# Reading a nanobody interface with ClpS

The starting design is a 116-residue nanobody (VHH) modelled against ClpS, the ATP-dependent Clp protease adapter protein from Roseobacteraceae.

Target sequence: MMMADGPKDGDDTELLTKTRPKTKRPPLYKVMLLNDDFTPMEFVVLVLERFFGLNHAQAFEIMLTVHKKGLAVVGVFSHEIAETKVAQVMDFARRHQHPLQCTMEKEE

Starting design: QLQLVESGGGLVQAGGSMRLSCAASGSISGSLMGWHRQAPGKQRELVAAIFGGSTYYDDSVKGRFTISRDNTKNTVYLQMNSLKVEDTAVYYCARTSGLGGRWQYWGQGTQVTVSS

Structure prediction before any mutation:
């Protein structure tokens, strides 16, 4: 008498709960700066040194890339860290009244 | 308004050296300063740039050209060694302090001609 019960077909719980693929890893996110004509380059260097721990030469290379190509990847982080970095940079820039744009994009 | 004036160009034999100067009418501190060049029929290209103590060079000139600046004289220099005929161009000094892809100020240029 089978009544009753919950779905027997949940019987293949092991089928429904297969082991996750071995290649599944949390995605990483690129944090990027975009160019604009008004944010001072000295401010950008400060941002890169303070929030990303870069030295002056590294900050200059990123800044020149933003200047030449319109954007540059500053670093690659977990989702939560990338969100925190973007928020820190955006808040700091707006408090200093600069239009600097910082964004993130999933790395594939 | 900031003015940039290049000097030091002229005719030089291949393998020779030449030093260009770019005098600014005001402070260049805090600015990205660059030397660009334009050969006949070609687009203008960035050759070297300096910001604070950091420098950039195009691959075609690495090891041969050196950019430097003297903030007390508001002057940027380009030392060009081992010159090639391919280095023949009008050389322009430029300045920007903003992050954008645009250079805000340009000099009128100085001709460098490298003869074989």
């Amino acid at each position: 008498m089978m009544m009753a019960d919950g779905p027997k077909d949940g019987d293949d719980t092991e089928l429904l709960t297969k082991t996750r693929p071995k290649t599944k890893r949390p995605p990483l996110y690129k944090v990027m700066l975009l160019n604009d004509d008004f944010t001072p380059m000295e401010f950008v260097v400060l941002v890169l040194e303070r929030f990303f721990g870069l030295n002056h030469a590294q900050a200059f290379e990123i800044m020149l890339t933003v200047h030449k190509k319109g954007l540059a990847v500053v670093g690659v982080f977990s989702h939560e860290i990338a969100e925190t970095k973007v928020a820190q940079v955006m808040d700091f820039a707006r408090r200093h009244q600069h239009p600097l744009q910082c964004t993130m994009e999933k790395e594939e | 308004q900031l003015q940039l004036v290049e000097s030091g160009g002229g005719l030089v034999q291949a393998g020779g050296s030449m030093r260009l100067s770019c005098a600014a009418s005001g402070s260049i501190s805090g600015s990205l300063m660059g030397w660009h060049r334009q050969a006949p029929g070609k687009q203008r290209e960035l050759v070297a740039a300096i910001f604070g103590g950091s420098t950039y060079y195009d691959d075609s000139v690495k090891g041969r050209f050196t950019i430097s600046r003297d903030n007390t004289k508001n002057t940027v220099y380009l030392q060009m060694n081992s010159l090639k005929v391919e280095d023949t161009a009008v050389y322009y000094c430029a300045r920007t302090s903003g992050l954008g892809g645009r250079w805000q100020y340009w000099g009128q240029g100085t001709q460098v001609t490298v003869s074989s």

Numbering is sequential along each chain and follows no antibody scheme. The binder's L32 in CDR1 and F51, S54 and Y56 in CDR2 lie against the target's helices, around target F60. In CDR3, binder S97, L99 and G100 form backbone hydrogen bonds along the target's D36 to M41 stretch, while binder W103 rests on target H67.

All structures and binding effects described here are computed predictions, and none has been measured. Each trial edits the template, meaning the best binder so far.

## 1. S97V/G101Q

In CDR3, S97 shares a backbone hydrogen bond with target M41, and G101 grazes target N35, D37 and H67. What happens when they become valine and glutamine?

Result: Predicted affinity increases, and both edits enter the template. V97 keeps the backbone bond, and Q101 bonds to the backbone of target K68. Binder L99 gains packing on target M63 but loses its bond to target D36. Either edit, or both, could be responsible.

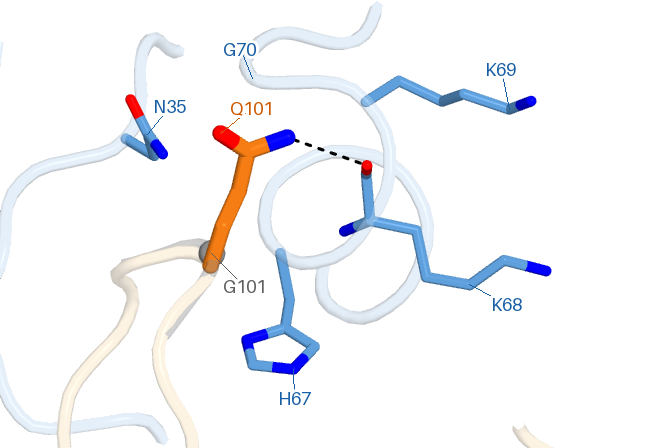
G101Q beside target N35, H67 and K68, with the old side chain gray, the new one orange and target residues blue. Each close-up shows one of several predicted models, with close polar atoms joined by dashes; the text counts only contacts that most of the models share.

## 2. L99D

L99 in CDR3 nestles among target N35, V44, M63 and V66. How does aspartate fare here?

Result: The modelled interaction gets weaker, so L99 stays. D99 finds no stable contact, and the binder shifts on the target. Burying a charge among largely nonpolar side chains is probably too costly.

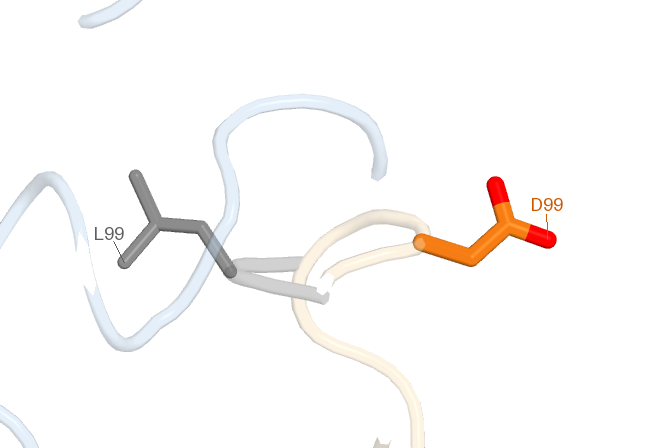
L99D, with the old binder overlaid on the new pose and no target residue near enough to draw.

## 3. F51Y/V97S

F51 in CDR2 lies against target M41, E42, V45, F60 and M63, while binder V97 bonds to the M41 backbone. What follows from tyrosine at 51 together with serine at 97?

Result: The modelled interface deteriorates, and neither edit is kept. Y51 adds a hydrogen bond to the backbone of target E42, and binder S97 retains the backbone bond, but binder T96 loses its packing on target M41. This trial cannot separate the two edits.

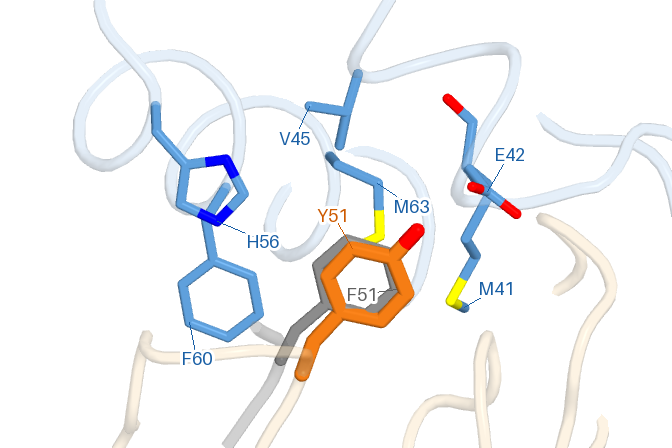
F51Y among target M41, E42, V45, H56, F60 and M63.

## 4. Y56R

Binder Y56 in CDR2 covers target F60 and L64 and hydrogen-bonds to target K68. What does arginine do in its place?

Result: Predicted affinity decreases sharply, and the template keeps tyrosine. R56 forms a salt bridge with target E61 and still touches L64, but gives up F60 and K68. The charge pair apparently cannot replace the aromatic packing and hydrogen bond.

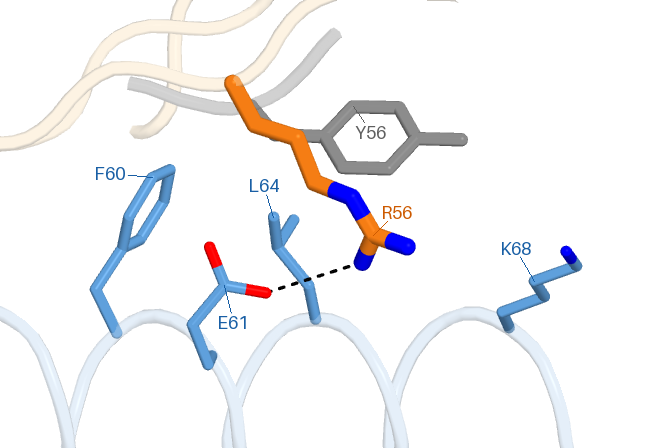
Y56R with target F60, E61, L64 and K68.

## 5. F51W

The ring of binder F51 reaches target M41 and M63 as well as E42, V45 and F60. How does the larger tryptophan compare?

Result: The modelled interaction gets much weaker, and the edit is dropped. W51 touches target H56 but neither methionine, and binder S54, Y56 and V97 lose their hydrogen bonds. Despite a new salt bridge from binder D58 to target K68, the bulkier ring seems to disturb the surrounding fit.

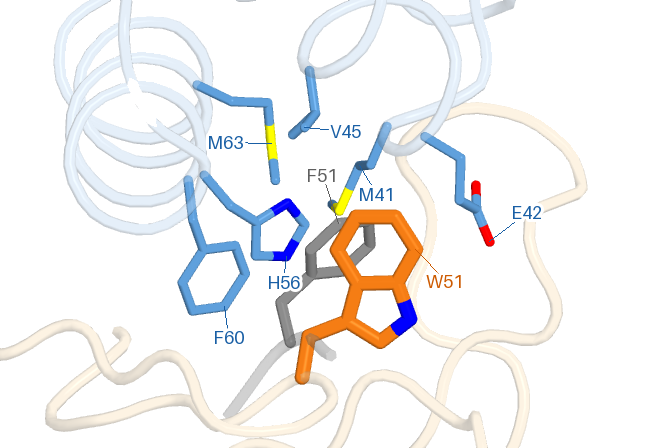
F51W with target M41, E42, V45, H56, F60 and M63.

## 6. S54R

S54 in CDR2 hydrogen-bonds to target H56 and touches target F60. What is the effect of arginine?

Result: Predicted affinity decreases, so serine remains. R54 lies along target H56, A57 and F60 without the hydrogen bond, and binder L32 loses its packing on F60. A small polar group probably suits this spot better.

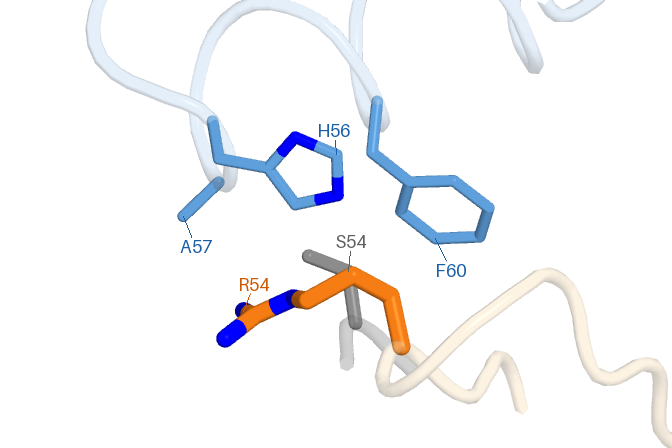
S54R next to target H56, A57 and F60.

## 7. F51Y

Binder F51 occupies the patch formed by target M41, E42, V45, F60 and M63. What if tyrosine is the only edit?

Result: The modelled interface deteriorates markedly, and F51 stays. Y51 keeps those neighbours, reaches target H56 and bonds to the E42 backbone, while binder L99 loses target M63. Burying the hydroxyl may cost more than its bond repays. The contacts do not explain why the loss exceeds that in trial 3.

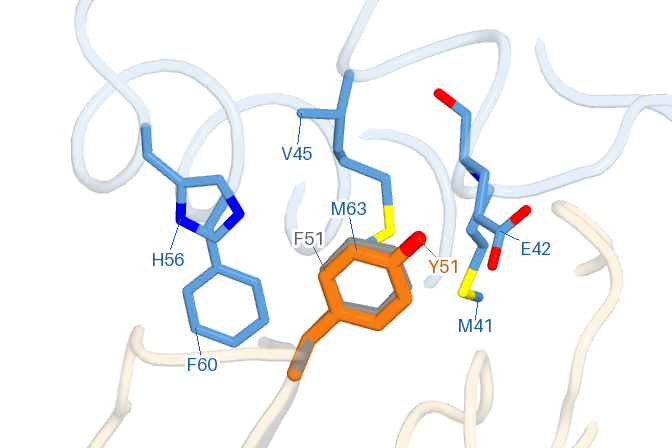
F51Y surrounded by target M41, E42, V45, H56, F60 and M63.

## 8. Q101E

Q101 in CDR3 hydrogen-bonds to the backbone of target K68. How does glutamate, similar in shape but charged, perform?

Result: The modelled interaction gets weaker, leaving the template unchanged. E101 loses the bond and only brushes target N35, D37, H67, K69 and G70. One plausible cause is its negative charge near target D37.

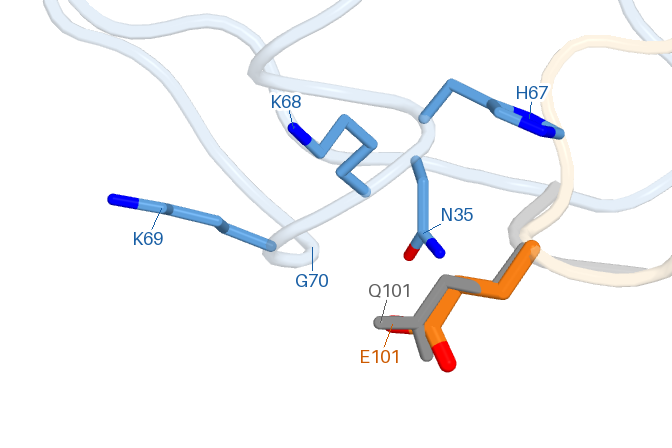
Q101E near target N35, H67, K68, K69 and G70.

## 9. F51I

Binder F51 presents a flat ring to target M41, E42, V45, F60 and M63. What happens with branched, nonpolar isoleucine?

Result: Predicted affinity decreases greatly, and the edit is discarded. The binder cannot be placed reliably, so there are no contacts to interpret. Hydrophobicity alone may be insufficient here.

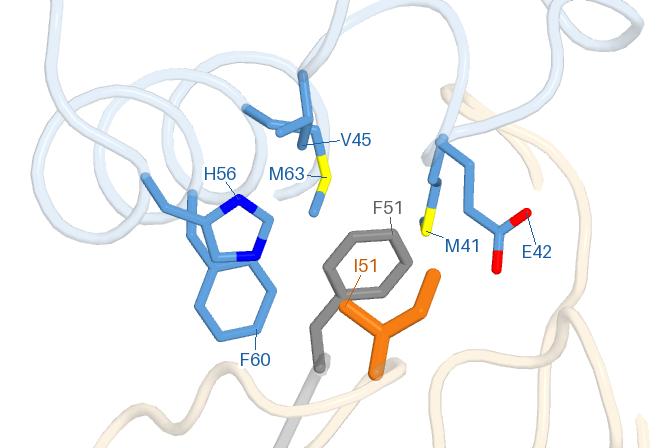
F51I with target M41, E42, V45, H56, F60 and M63.

## 10. Q101P

The side chain of binder Q101 donates a hydrogen bond to the backbone of target K68. What does proline do at this position?

Result: The modelled interface improves, and P101 joins the template. It only skims target N35, D37 and H67, so direct contacts do not explain the gain. Proline may hold CDR3 in a favorable shape. The K68 bond appears dispensable, which supports charge as the problem in trial 8.

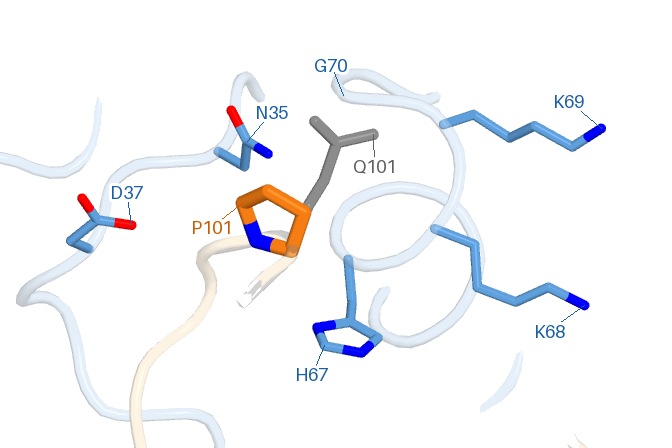
Q101P beside target N35, D37, H67 and K68.

## 11. G53R

G53 in CDR2 makes only glancing contact with target H56. What follows when it becomes arginine?

Result: Predicted affinity is about the same, and glycine is retained. R53 leans on target H56, but any benefit may be offset by restraining a long, flexible side chain.

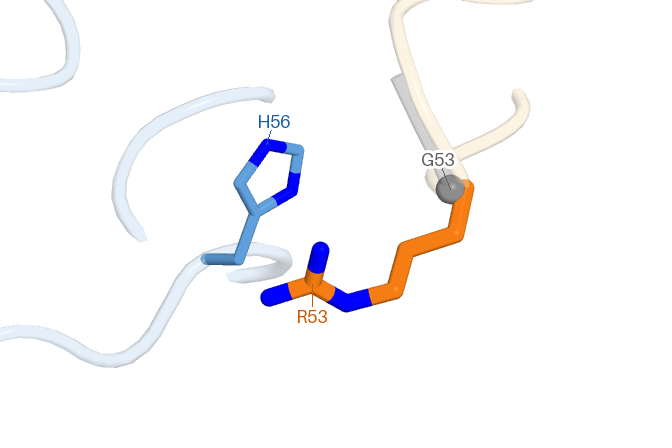
G53R beside target H56.

## 12. G98L

G98 in CDR3 lightly touches target D37, T39, M41 and H67. How does leucine fare?

Result: The modelled interaction gets stronger, and L98 is carried forward. It settles against target D37 and F38, and the backbone of binder L99 gains a hydrogen bond to target H67. Leucine probably covers loop surface that glycine leaves open.

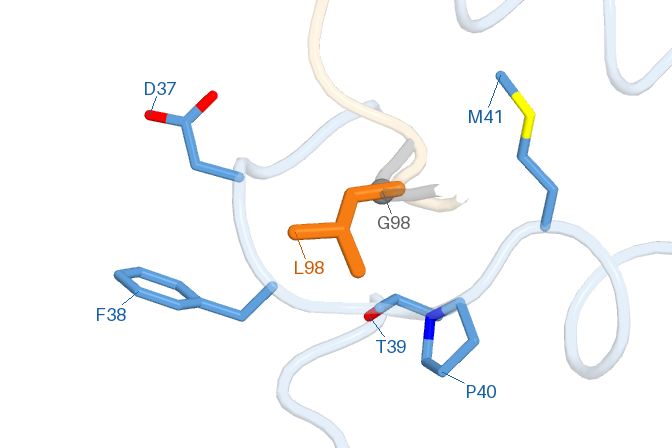
G98L along target D37, F38, T39, P40 and M41.

## 13. V97S

Binder V97 pairs its backbone with that of target M41. What happens when it alone returns to serine?

Result: Predicted affinity decreases steeply, so valine stays. S97 loses the bond and merely grazes target P40 and E42. The binder shifts, and its F51 leaves target M41 and M63. Valine's branched side chain may steady the backbone in this template, although serine supports the same bond in earlier designs.

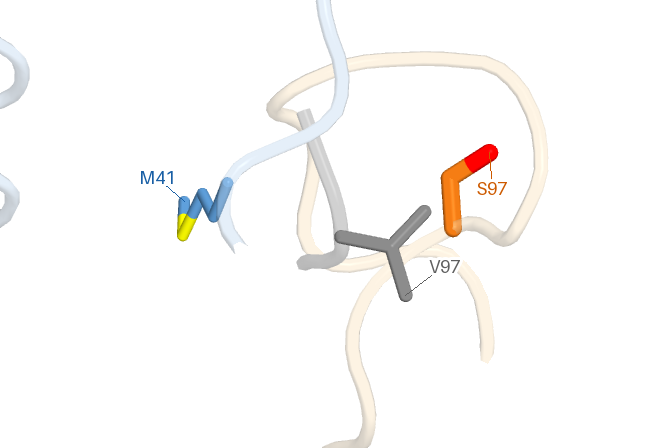
V97S next to target M41.

## 14. F51I

With L98 and P101 in the template, binder F51 still contacts target M41, E42, V45, F60 and M63. How does isoleucine behave in this setting?

Result: The modelled interface deteriorates severely, and F51 is kept. I51 reaches only target F60 and M63. Binder S54 loses its hydrogen bond, and binder Y56 trades packing on target F60 for K68. Isoleucine seems too short to span the patch.

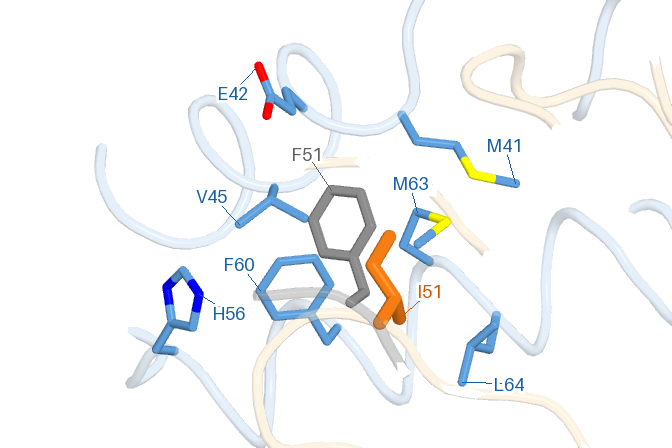
F51I among target M41, E42, V45, F60, M63 and L64.

## 15. G52Y

G52 in CDR2 sits just within reach of target H56. What does tyrosine do here?

Result: The modelled interaction is essentially unchanged, and the edit is not adopted. Y52 rests against target E42 and hydrogen-bonds to it. These contacts may simply replace equally good ones with water.

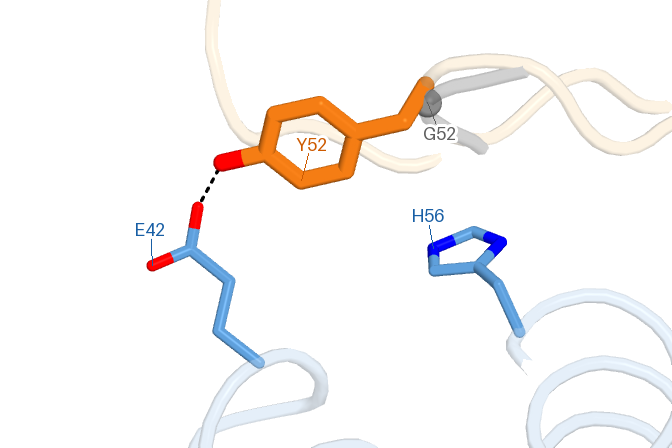
G52Y with target E42 and H56.

## 16. L99N

Binder L99 is now enclosed by target N35, T39, V44, M63 and V66. How does asparagine, polar and of similar size, compare?

Result: There is a large decrease in predicted affinity, and leucine remains. N99 gains hydrogen bonds with target L34 and D36 but loses packing on M63 and V66 and the backbone bond to H67. The polar bonds apparently do not compensate for leaving the pocket's nonpolar wall uncovered.

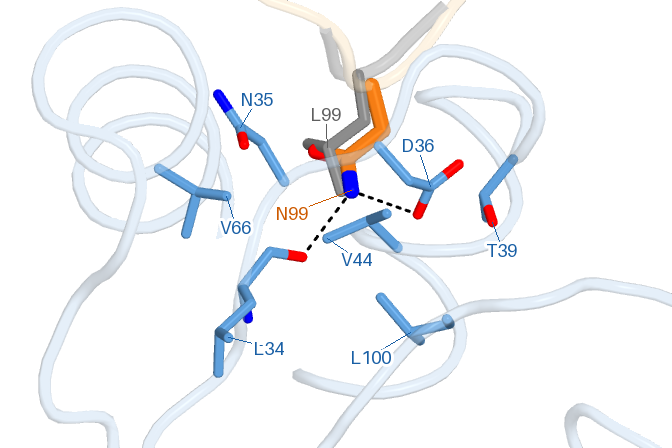
L99N among target L34, N35, D36, T39, V44 and V66.

## 17. T55I

T55 in CDR2 scarcely meets target F60. What is the effect of isoleucine?

Result: Predicted affinity holds roughly steady, and the template keeps threonine. I55 is just as marginal to target F60, suggesting that its extra nonpolar surface goes unused.

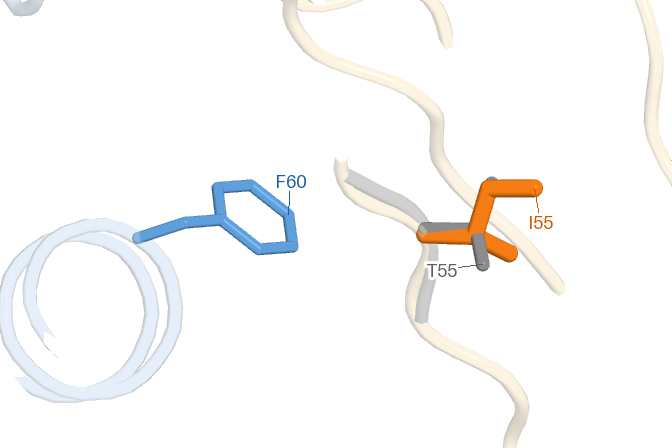
T55I near target F60.

## 18. L99F

Binder L99 touches target N35, T39, V44, M63 and V66, and its backbone bonds to T39 and H67. What happens with phenylalanine?

Result: The modelled interaction gets far weaker, so the edit is rejected. F99 keeps the packing and also reaches target L33 and L100, but loses the H67 bond. Binder R102 gains a salt bridge with target D37. These contacts do not readily explain so large a loss, though the ring may crowd the pocket.

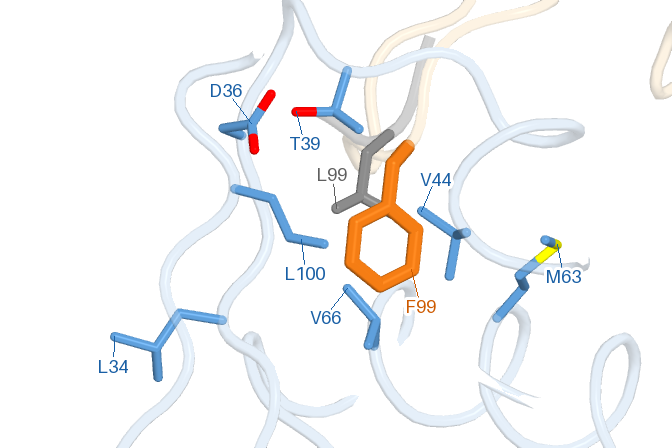
L99F among target T39, V44, M63, V66 and L100.

## 19. T55Q

Binder T55 lies at the fringe of target F60. How does the longer, polar glutamine fare?

Result: The modelled interface is about as good as before, and the template stands. Q55 also only brushes target F60, so this position probably contributes little.

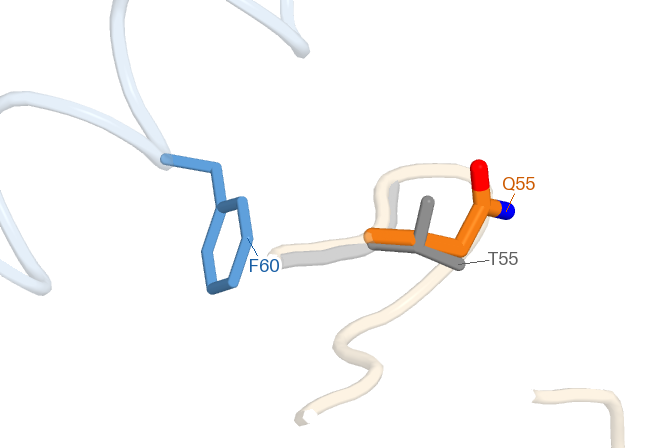
T55Q near target F60.

## The resulting design

Best design overall: QLQLVESGGGLVQAGGSMRLSCAASGSISGSLMGWHRQAPGKQRELVAAIFGGSTYYDDSVKGRFTISRDNTKNTVYLQMNSLKVEDTAVYYCARTVLLGPRWQYWGQGTQVTVSS

It differs from the start by S97V/G98L/G101P, all in CDR3. Its predicted affinity is much higher, and its interface is modelled with confidence.

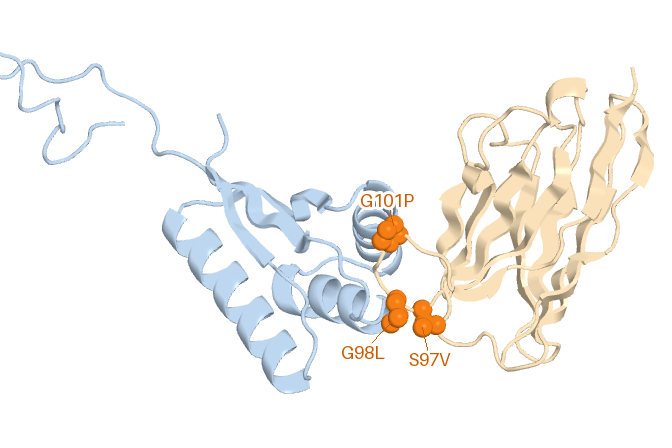
The whole final complex, with the target pale blue, the binder pale orange and side chains that differ from the start as orange spheres.

## What ClpS wants from a binder

The predictions favor two closely fitted hydrophobic anchors. One is leucine at binder position 99, in the pocket lined by target N35, T39, V44, M63 and V66. The other is phenylalanine at binder position 51, spanning target M41, V45, F60 and M63. Nearby, they favor a small hydrogen-bonding serine at 54, facing target H56, and tyrosine at 56, over target F60 and L64.

In CDR3, the models favor backbone hydrogen bonds to target D36, T39, M41 and H67. Binder L98 adds packing on target D37 and F38, while binder V97 and P101 probably help by shaping the loop.

The predictions argue against polar, charged or aromatic replacements at binder position 99, larger, hydroxylated or aliphatic ones at 51, arginine at 54 or 56, serine at 97 and glutamate at 101. The edits tried at 52, 53 and 55 make little difference. A new hydrogen bond or salt bridge is not expected to pay for disturbing either anchor.